The target was a DICT sensory domain-containing protein from Haloferacales.

Target sequence: MEPPIVRPSDPEDVGEAYRALLEVLDGTVFATLDRQQLQATSREFESRAWQVGRGTLRVGFQSLSAFEPQTEAYQRLGAETDLDIHVYGQPDWSPPTIPNVTYHRDTAGTLAPYWFMAFDGGTEESQRCALVAREHDDGYRGFWTYDPSLVGDILDTLEGA

Starting minibinder sequence: SRLLRLRNVDAVREEVEYDGKRVIIYTFRLRDLDTGEYYRFYVIFIYDDGKAYLDIELEPERR

In silico complex, binder last:
Amino acid sequence: MEPPIVRPSDPEDVGEAYRALLEVLDGTVFATLDRQQLQATSREFESRAWQVGRGTLRVGFQSLSAFEPQTEAYQRLGAETDLDIHVYGQPDWSPPTIPNVTYHRDTAGTLAPYWFMAFDGGTEESQRCALVAREHDDGYRGFWTYDPSLVGDILDTLEGA
Amino acid sequence: SRLLRLRNVDAVREEVEYDGKRVIIYTFRLRDLDTGEYYRFYVIFIYDDGKAYLDIELEPERR
């Protein structure tokens, strides 16, 4: 029988201690992910970028055809904000011109395993957020993060692409 | 495969040079909130001659 390494001995202590620890350590959340969770988190990050209204948003849904259902929403996002939006994907579809959107064709397929979204927070580093998930079998393994340094490293890789 | 509920318990960021490449490694120690078992999650950035690569890997800890 293994001792409970991280379990407090008192349930009342556990409740507050766990919540406080999660909040202190919760700059990054890890999960095996399904597509619904990826879509929901992506919408939350899009909403954050919309509320900030400026900065750089970089998104990849693996292929450009996977972006097609989002074009109406991104038309509004680009037209109603000062965001600099970059959409990545394998070039299997010719996307429409959208305000403030630049498309990056992933011809080599190096980004194809990844669903990602990264926002630099505009002028507010506290608003930085990123989601990165690698496709594995019929699900994803990944994380989302509010840690400014990790988001910055993610953005640096995408900007160099 | 089930969805894992994982809590970050410890995190280390390291920057190293390997084979002439700049490599940044985030290593997270995660605890499964349902089972109490531990995992390591790696986020790896490799910078090679003006190109950048990202890789992620999740593995259970050995006993």

All structures and effects reported here were computed with a structural model and remain unverified by experiment.

The first step was the swap F45L, and predicted affinity rose sharply. In the binder's third strand, Phe45 had rested against Leu150, Asp153, Ile154 and Thr157 of a target helix, and leucine kept all but Leu150. The binder shifted, bringing its Ile24 against target Asp153 and its Tyr47 against target Gly160. The smaller side chain probably let the sheet settle better against the helix. This variant became the baseline.

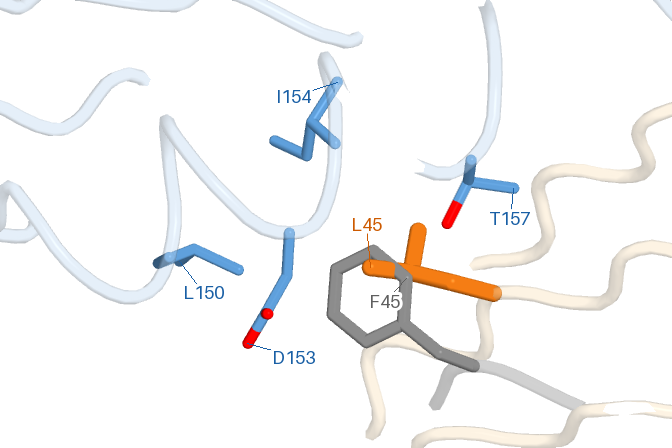
F45L beside target Leu150, Asp153, Ile154 and Thr157, with the old side chain gray, the new one orange and target residues blue. Each close-up shows one of several predicted models, with close polar atoms joined by dashes; some don't hold up in repeat predictions, and the text doesn't count them.

With N8Q, Y47T and K51R, predicted binding held steady. In the first strand, Gln8 traded asparagine's contact with target Asp26 for a hydrogen bond to the backbone of target Thr28. Binder Thr47 still met target Gly160, and binder Arg51 lay against target Ala108, which lysine had only grazed. These additions brought no net benefit, and the baseline was kept.

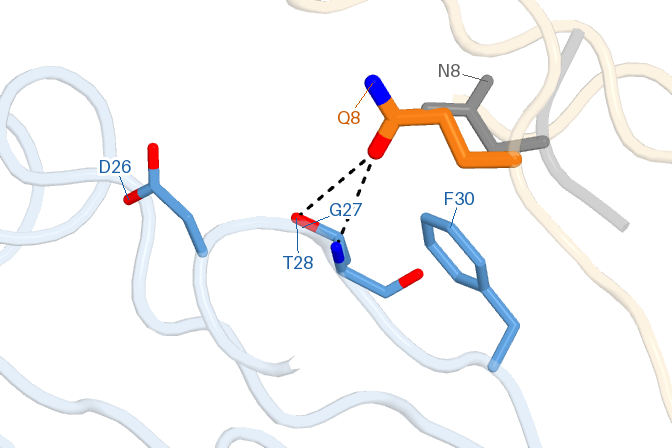
N8Q with target Asp26, Gly27, Thr28 and Phe30.

The modelled interface with N8Q and F41L was likely better than the baseline's. Here binder Gln8 paired backbone to backbone with target Thr28 and made further hydrogen bonds to it, while binder Leu4 paired with target Thr32. In the third strand, Leu41 kept phenylalanine's contact with target Phe30 but not Phe143. Fuller pairing along the first strand may have outweighed contacts lost by the fourth, although neither swap was isolated. Both were carried forward.

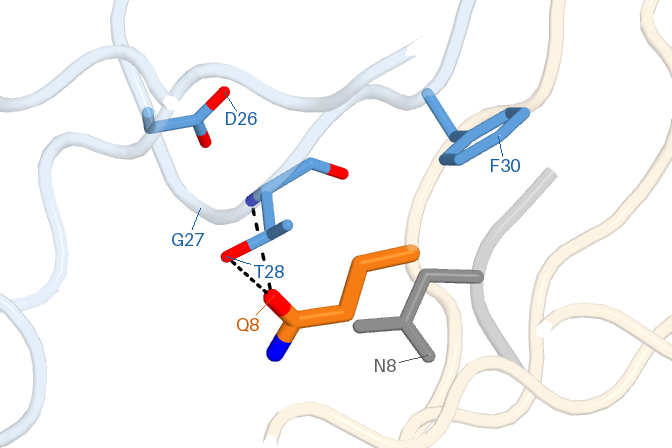
N8Q beside target Asp26, Gly27, Thr28 and Phe30.

Y26H and F28Y, both in the second strand, left predicted affinity flat. His26 retained tyrosine's hydrogen bond to target Asp153 but lost those to the backbone of Ser149 and Leu150. Binder Tyr28 lay against target Thr28 and Leu150, as phenylalanine had, and its hydroxyl could now bond to target Asp147. Gains and losses may have cancelled, and neither swap was retained.

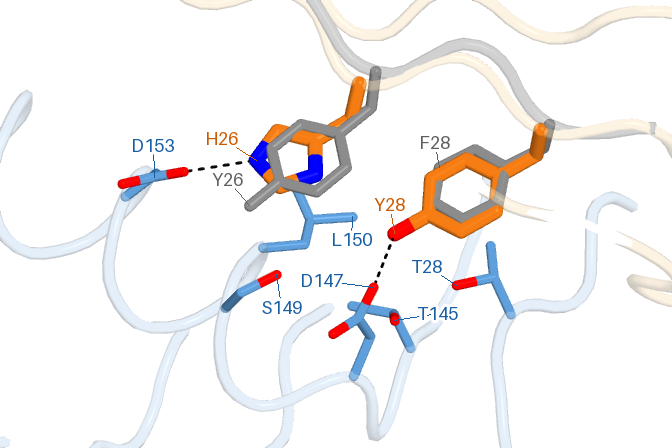
Y26H and F28Y with target Thr28, Asp147, Ser149, Leu150 and Asp153.

With L33I, computed binding was essentially unchanged. Isoleucine in this binder loop reached target Leu21, which leucine had only brushed. The added hydrophobic contact apparently mattered little, and the baseline stood.

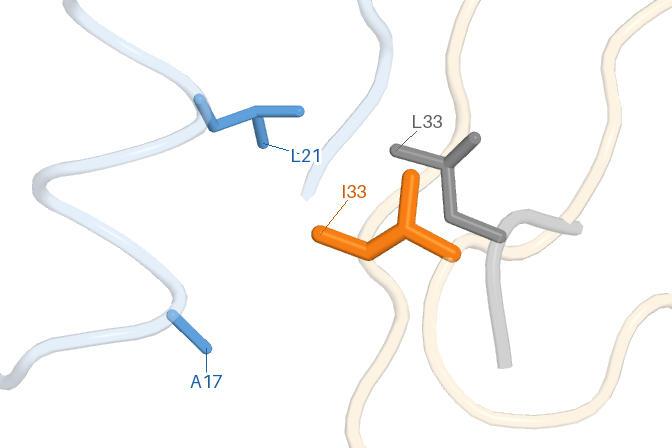
L33I near target Ala17 and Leu21.

For R5V, the modelled interface was likely on a par with the baseline's. Arg5, in the first strand, had lain across target Ala17 and Leu21, whereas the shorter valine reached only Leu21. Neither arginine's length nor its charge seemed necessary, but the swap was not adopted.

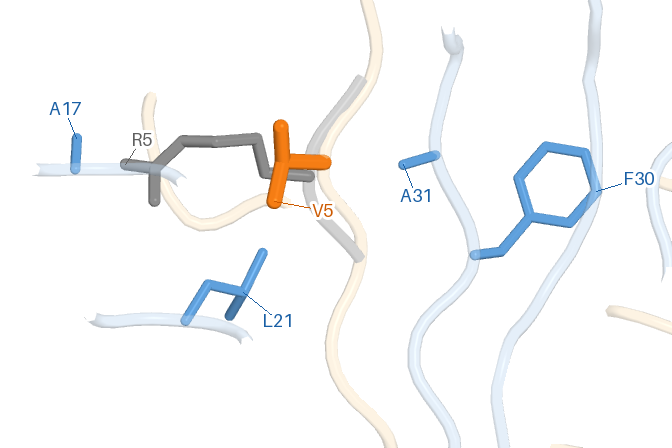
R5V with target Ala17, Leu21, Phe30 and Ala31.

The next step combined R2N, A52Y and D55N, and predicted affinity fell steeply. Binder positions 2 and 55 were marginal to the interface before and after. In the fourth strand, Ala52 had touched target Thr157, while tyrosine also reached Leu111 and Leu158 and hydrogen bonded to Thr110 and Leu158. These extra contacts did not explain the decline, which could not be assigned to one swap. All three were discarded.

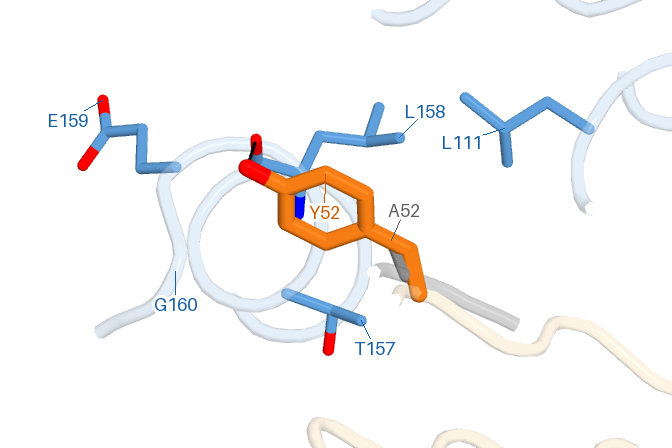
A52Y among target Leu111, Thr157, Leu158 and Gly160.

With Q8H, predicted binding weakened greatly. Histidine lost all of glutamine's hydrogen bonds to target Thr28 and leaned on target Asp26 instead. The binder moved, its Leu4 no longer paired with target Thr32, and its Arg5 left target Ala17 and Leu21. The rigid ring probably fitted poorly where the two strands met, so Gln8 stayed.

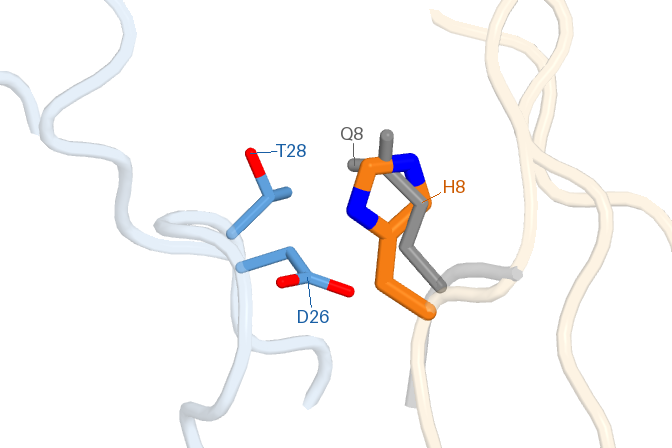
Q8H with target Asp26 and Thr28, the old binder laid onto the new pose.

The modelled interface with A11K, L54I and I56L likely improved on the baseline's. Binder Ala11 had lacked a steady partner, whereas lysine formed a salt bridge with target Asp147 and a hydrogen bond with Ser149. In the fourth strand, Ile54 gave up leucine's contacts with target Tyr114 to sit among Leu111, Val132 and Leu158. Binder Leu56 kept isoleucine's contact with target Phe143, added Val132 and Tyr114, and took over the backbone hydrogen bond to Tyr114. Both aliphatic side chains suited this largely nonpolar patch, though the step did not separate the three effects. The variant became the baseline.

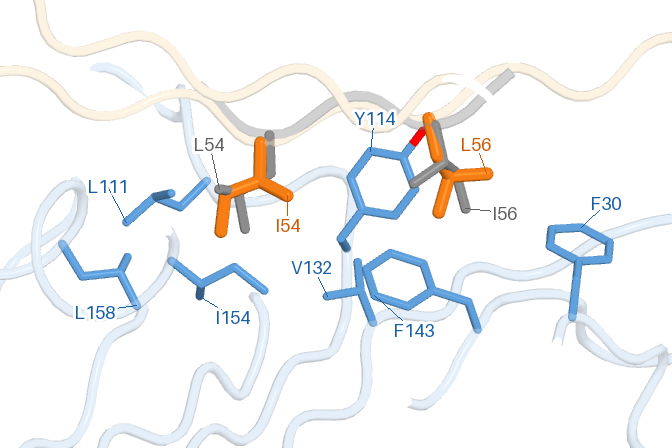
L54I and I56L with target Leu111, Tyr114, Val132, Phe143 and Leu158.

L30F, L41P and L56S together sent predicted affinity far down. The model could not place this variant reliably, so its contacts were unknown. Binder Leu30 and Leu41 had covered target Phe30, and binder Leu41 and Leu56 had shared target Phe143. Proline lacks the backbone NH used in a sheet, serine offers little nonpolar surface, and phenylalanine adds bulk. Any of these could have contributed, and none was kept.

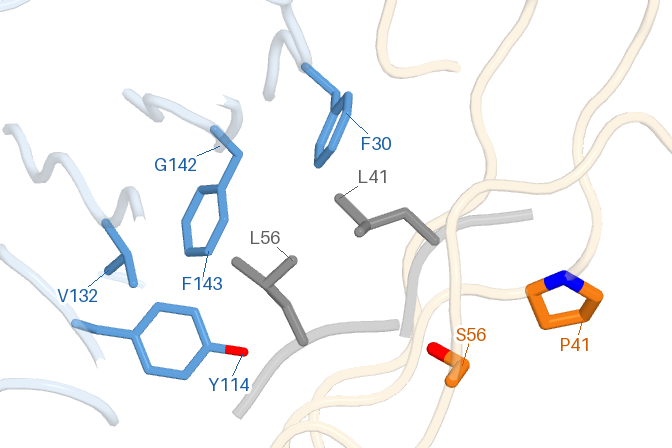
L56S and L41P laid onto the earlier design's pose, with target Phe30, Tyr114, Val132 and Phe143.

With S1N, L30Y and L56R, computed binding was much weaker. The binder's first residue remained peripheral. Its Tyr30 abandoned target Phe30 for Asp26 and Thr28, and its Arg56 held none of leucine's contacts with target Tyr114, Val132 and Phe143. The binder also shifted, breaking the bonds between its Leu4 and target Thr32. A charged side chain plausibly suited the nonpolar patch poorly, but the swaps were not separated. The baseline was retained.

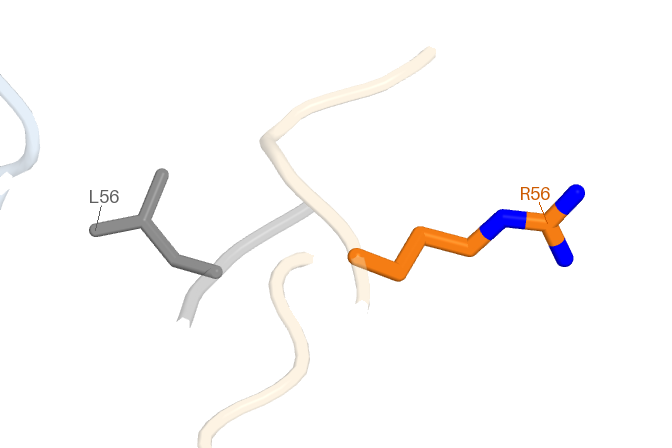
L56R, with the old binder laid onto the new pose and no target residue close enough to be drawn.

For L6F, the modelled interface was likely far worse than the baseline's. Binder Phe6 still touched target Phe30 but lost leucine's backbone pairing with it, and binder Gln8 lost its pairing with target Thr28. The larger ring may have pushed the strands apart. Leu6 was kept.

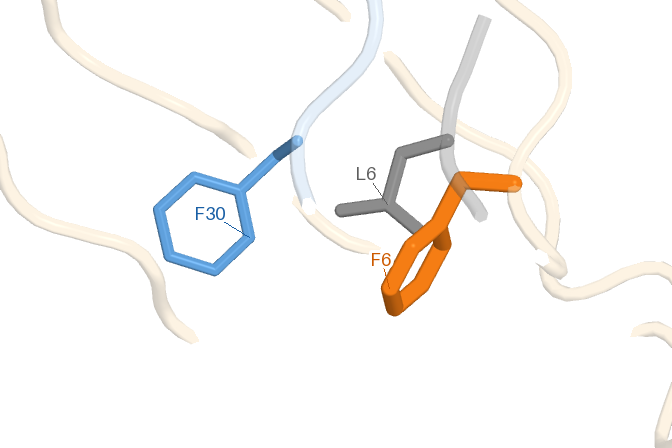
L6F beside target Phe30.

K11I left predicted affinity level. Isoleucine lost lysine's salt bridge to target Asp147 and hydrogen bond to Ser149 at no evident cost. This suggested that the earlier three-swap gain owed more to L54I, I56L or both than to A11K. Lys11 nevertheless stayed in the baseline.

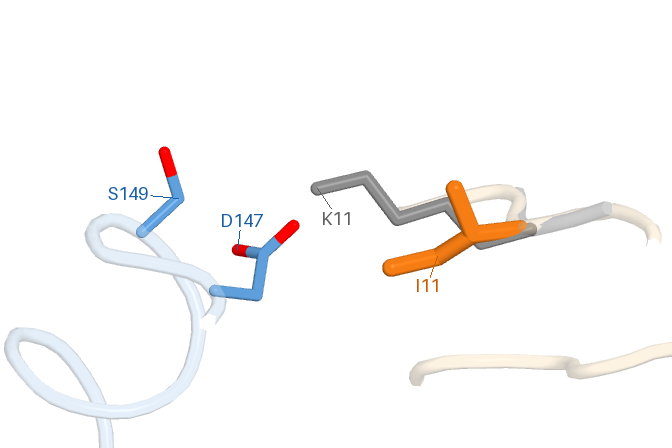
K11I with target Asp147 and Ser149.

With Q8L, L45I and A52R, predicted binding weakened severely, and no dependable placement of the binder emerged. Leucine at binder position 8 lacked a polar group for target Thr28. Isoleucine brought branching close to the backbone where binder Leu45 had met the target helix, and arginine put bulk and charge where binder Ala52 had fitted against target Thr157 and Leu158. The cause remained unresolved, and the swaps were dropped.

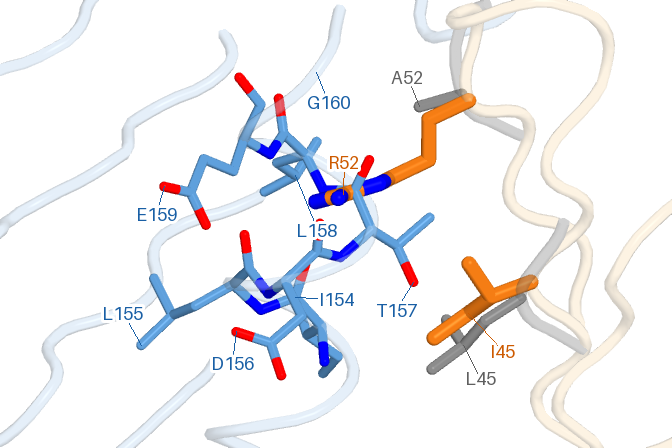
A52R and L45I laid onto the earlier design's pose, with target Ile154, Thr157, Leu158 and Gly160.

The modelled interface with R7K was likely equal to the baseline's. In the first strand, lysine kept arginine's contact with target Val24 but not its salt bridge to Asp26. That charge pair therefore appeared dispensable. The baseline did not change.

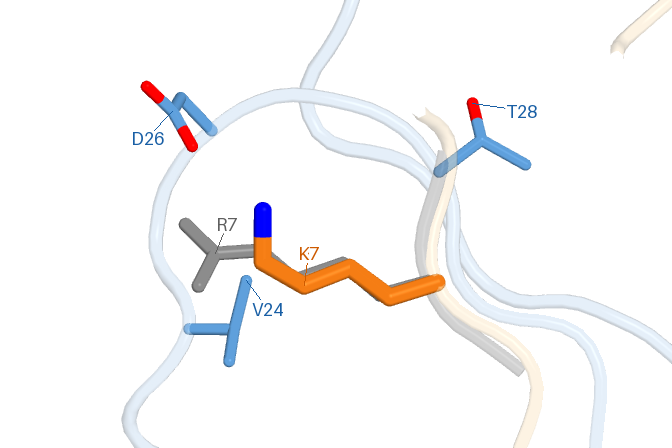
R7K with target Val24, Asp26 and Thr28.

Q8S registered no clear change in predicted affinity. Binder Ser8 lost one of glutamine's hydrogen bonds to target Thr28 but preserved both the strand pairing and the other bond to its backbone. Set beside the histidine result, this suggested that pairing mattered more than side-chain length. Gln8 was retained.

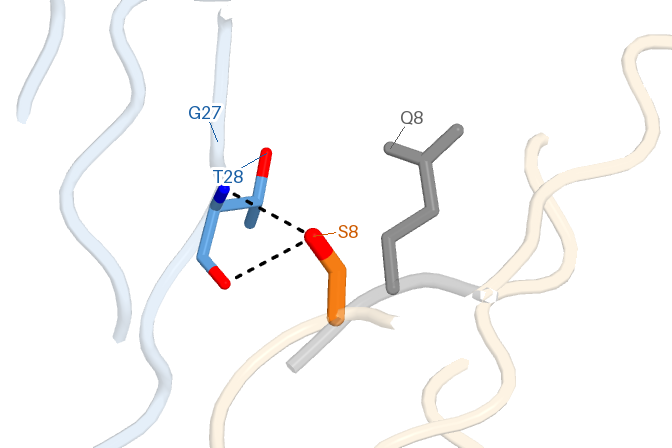
Q8S with target Gly27 and Thr28.

With L3I, computed binding stayed about the same. Both side chains, in the binder's N-terminal loop, only skimmed target Thr32, so the change in shape had little to act on. The swap was not adopted.

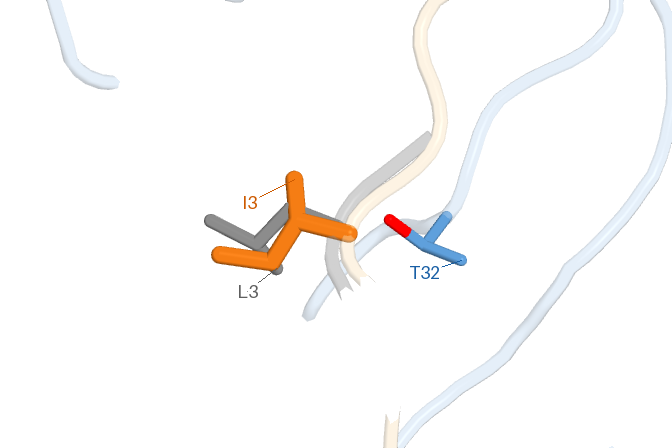
L3I near target Thr32.

The best design overall carried N8Q, A11K, F41L, F45L, L54I and I56L. It was predicted to bind far better than the starting design, with a confidently modelled interface.

Final sequence: SRLLRLRQVDKVREEVEYDGKRVIIYTFRLRDLDTGEYYRLYVILIYDDGKAYIDLELEPERR

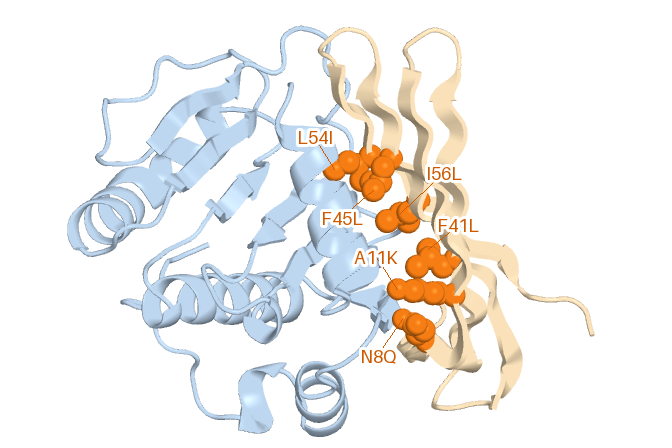
The final complex, with the target pale blue, the binder pale orange and side chains that differ from the start as orange spheres.

The predictions favor a binder whose first strand pairs with the target's, joining binder Leu4, Leu6 and Gln8 to target Thr32, Phe30 and Thr28. Position 6 favors leucine over phenylalanine, and position 8 accepts glutamine or serine but not histidine. They also favor medium-sized aliphatic side chains across the target's nonpolar surface: binder Leu30 and Leu41 over Phe30, Ile54 among Leu111, Val132 and Leu158, and Leu56 against Tyr114, Val132 and Phe143. Along the target helix, leucine is clearly preferred to phenylalanine at binder position 45, while binder Tyr26 supplies hydrogen bonds around target Ser149 and Asp153.

The salt bridges from binder positions 7 and 11 appear optional, and positions 3, 5 and 33 tolerated the swaps tried. The predictions argue most directly against side chains that disturb the strand pairing. Aromatics at binder position 30, proline at 41, large residues at 52 and polar or charged residues at 56 also warrant caution, although each was tested only alongside other swaps.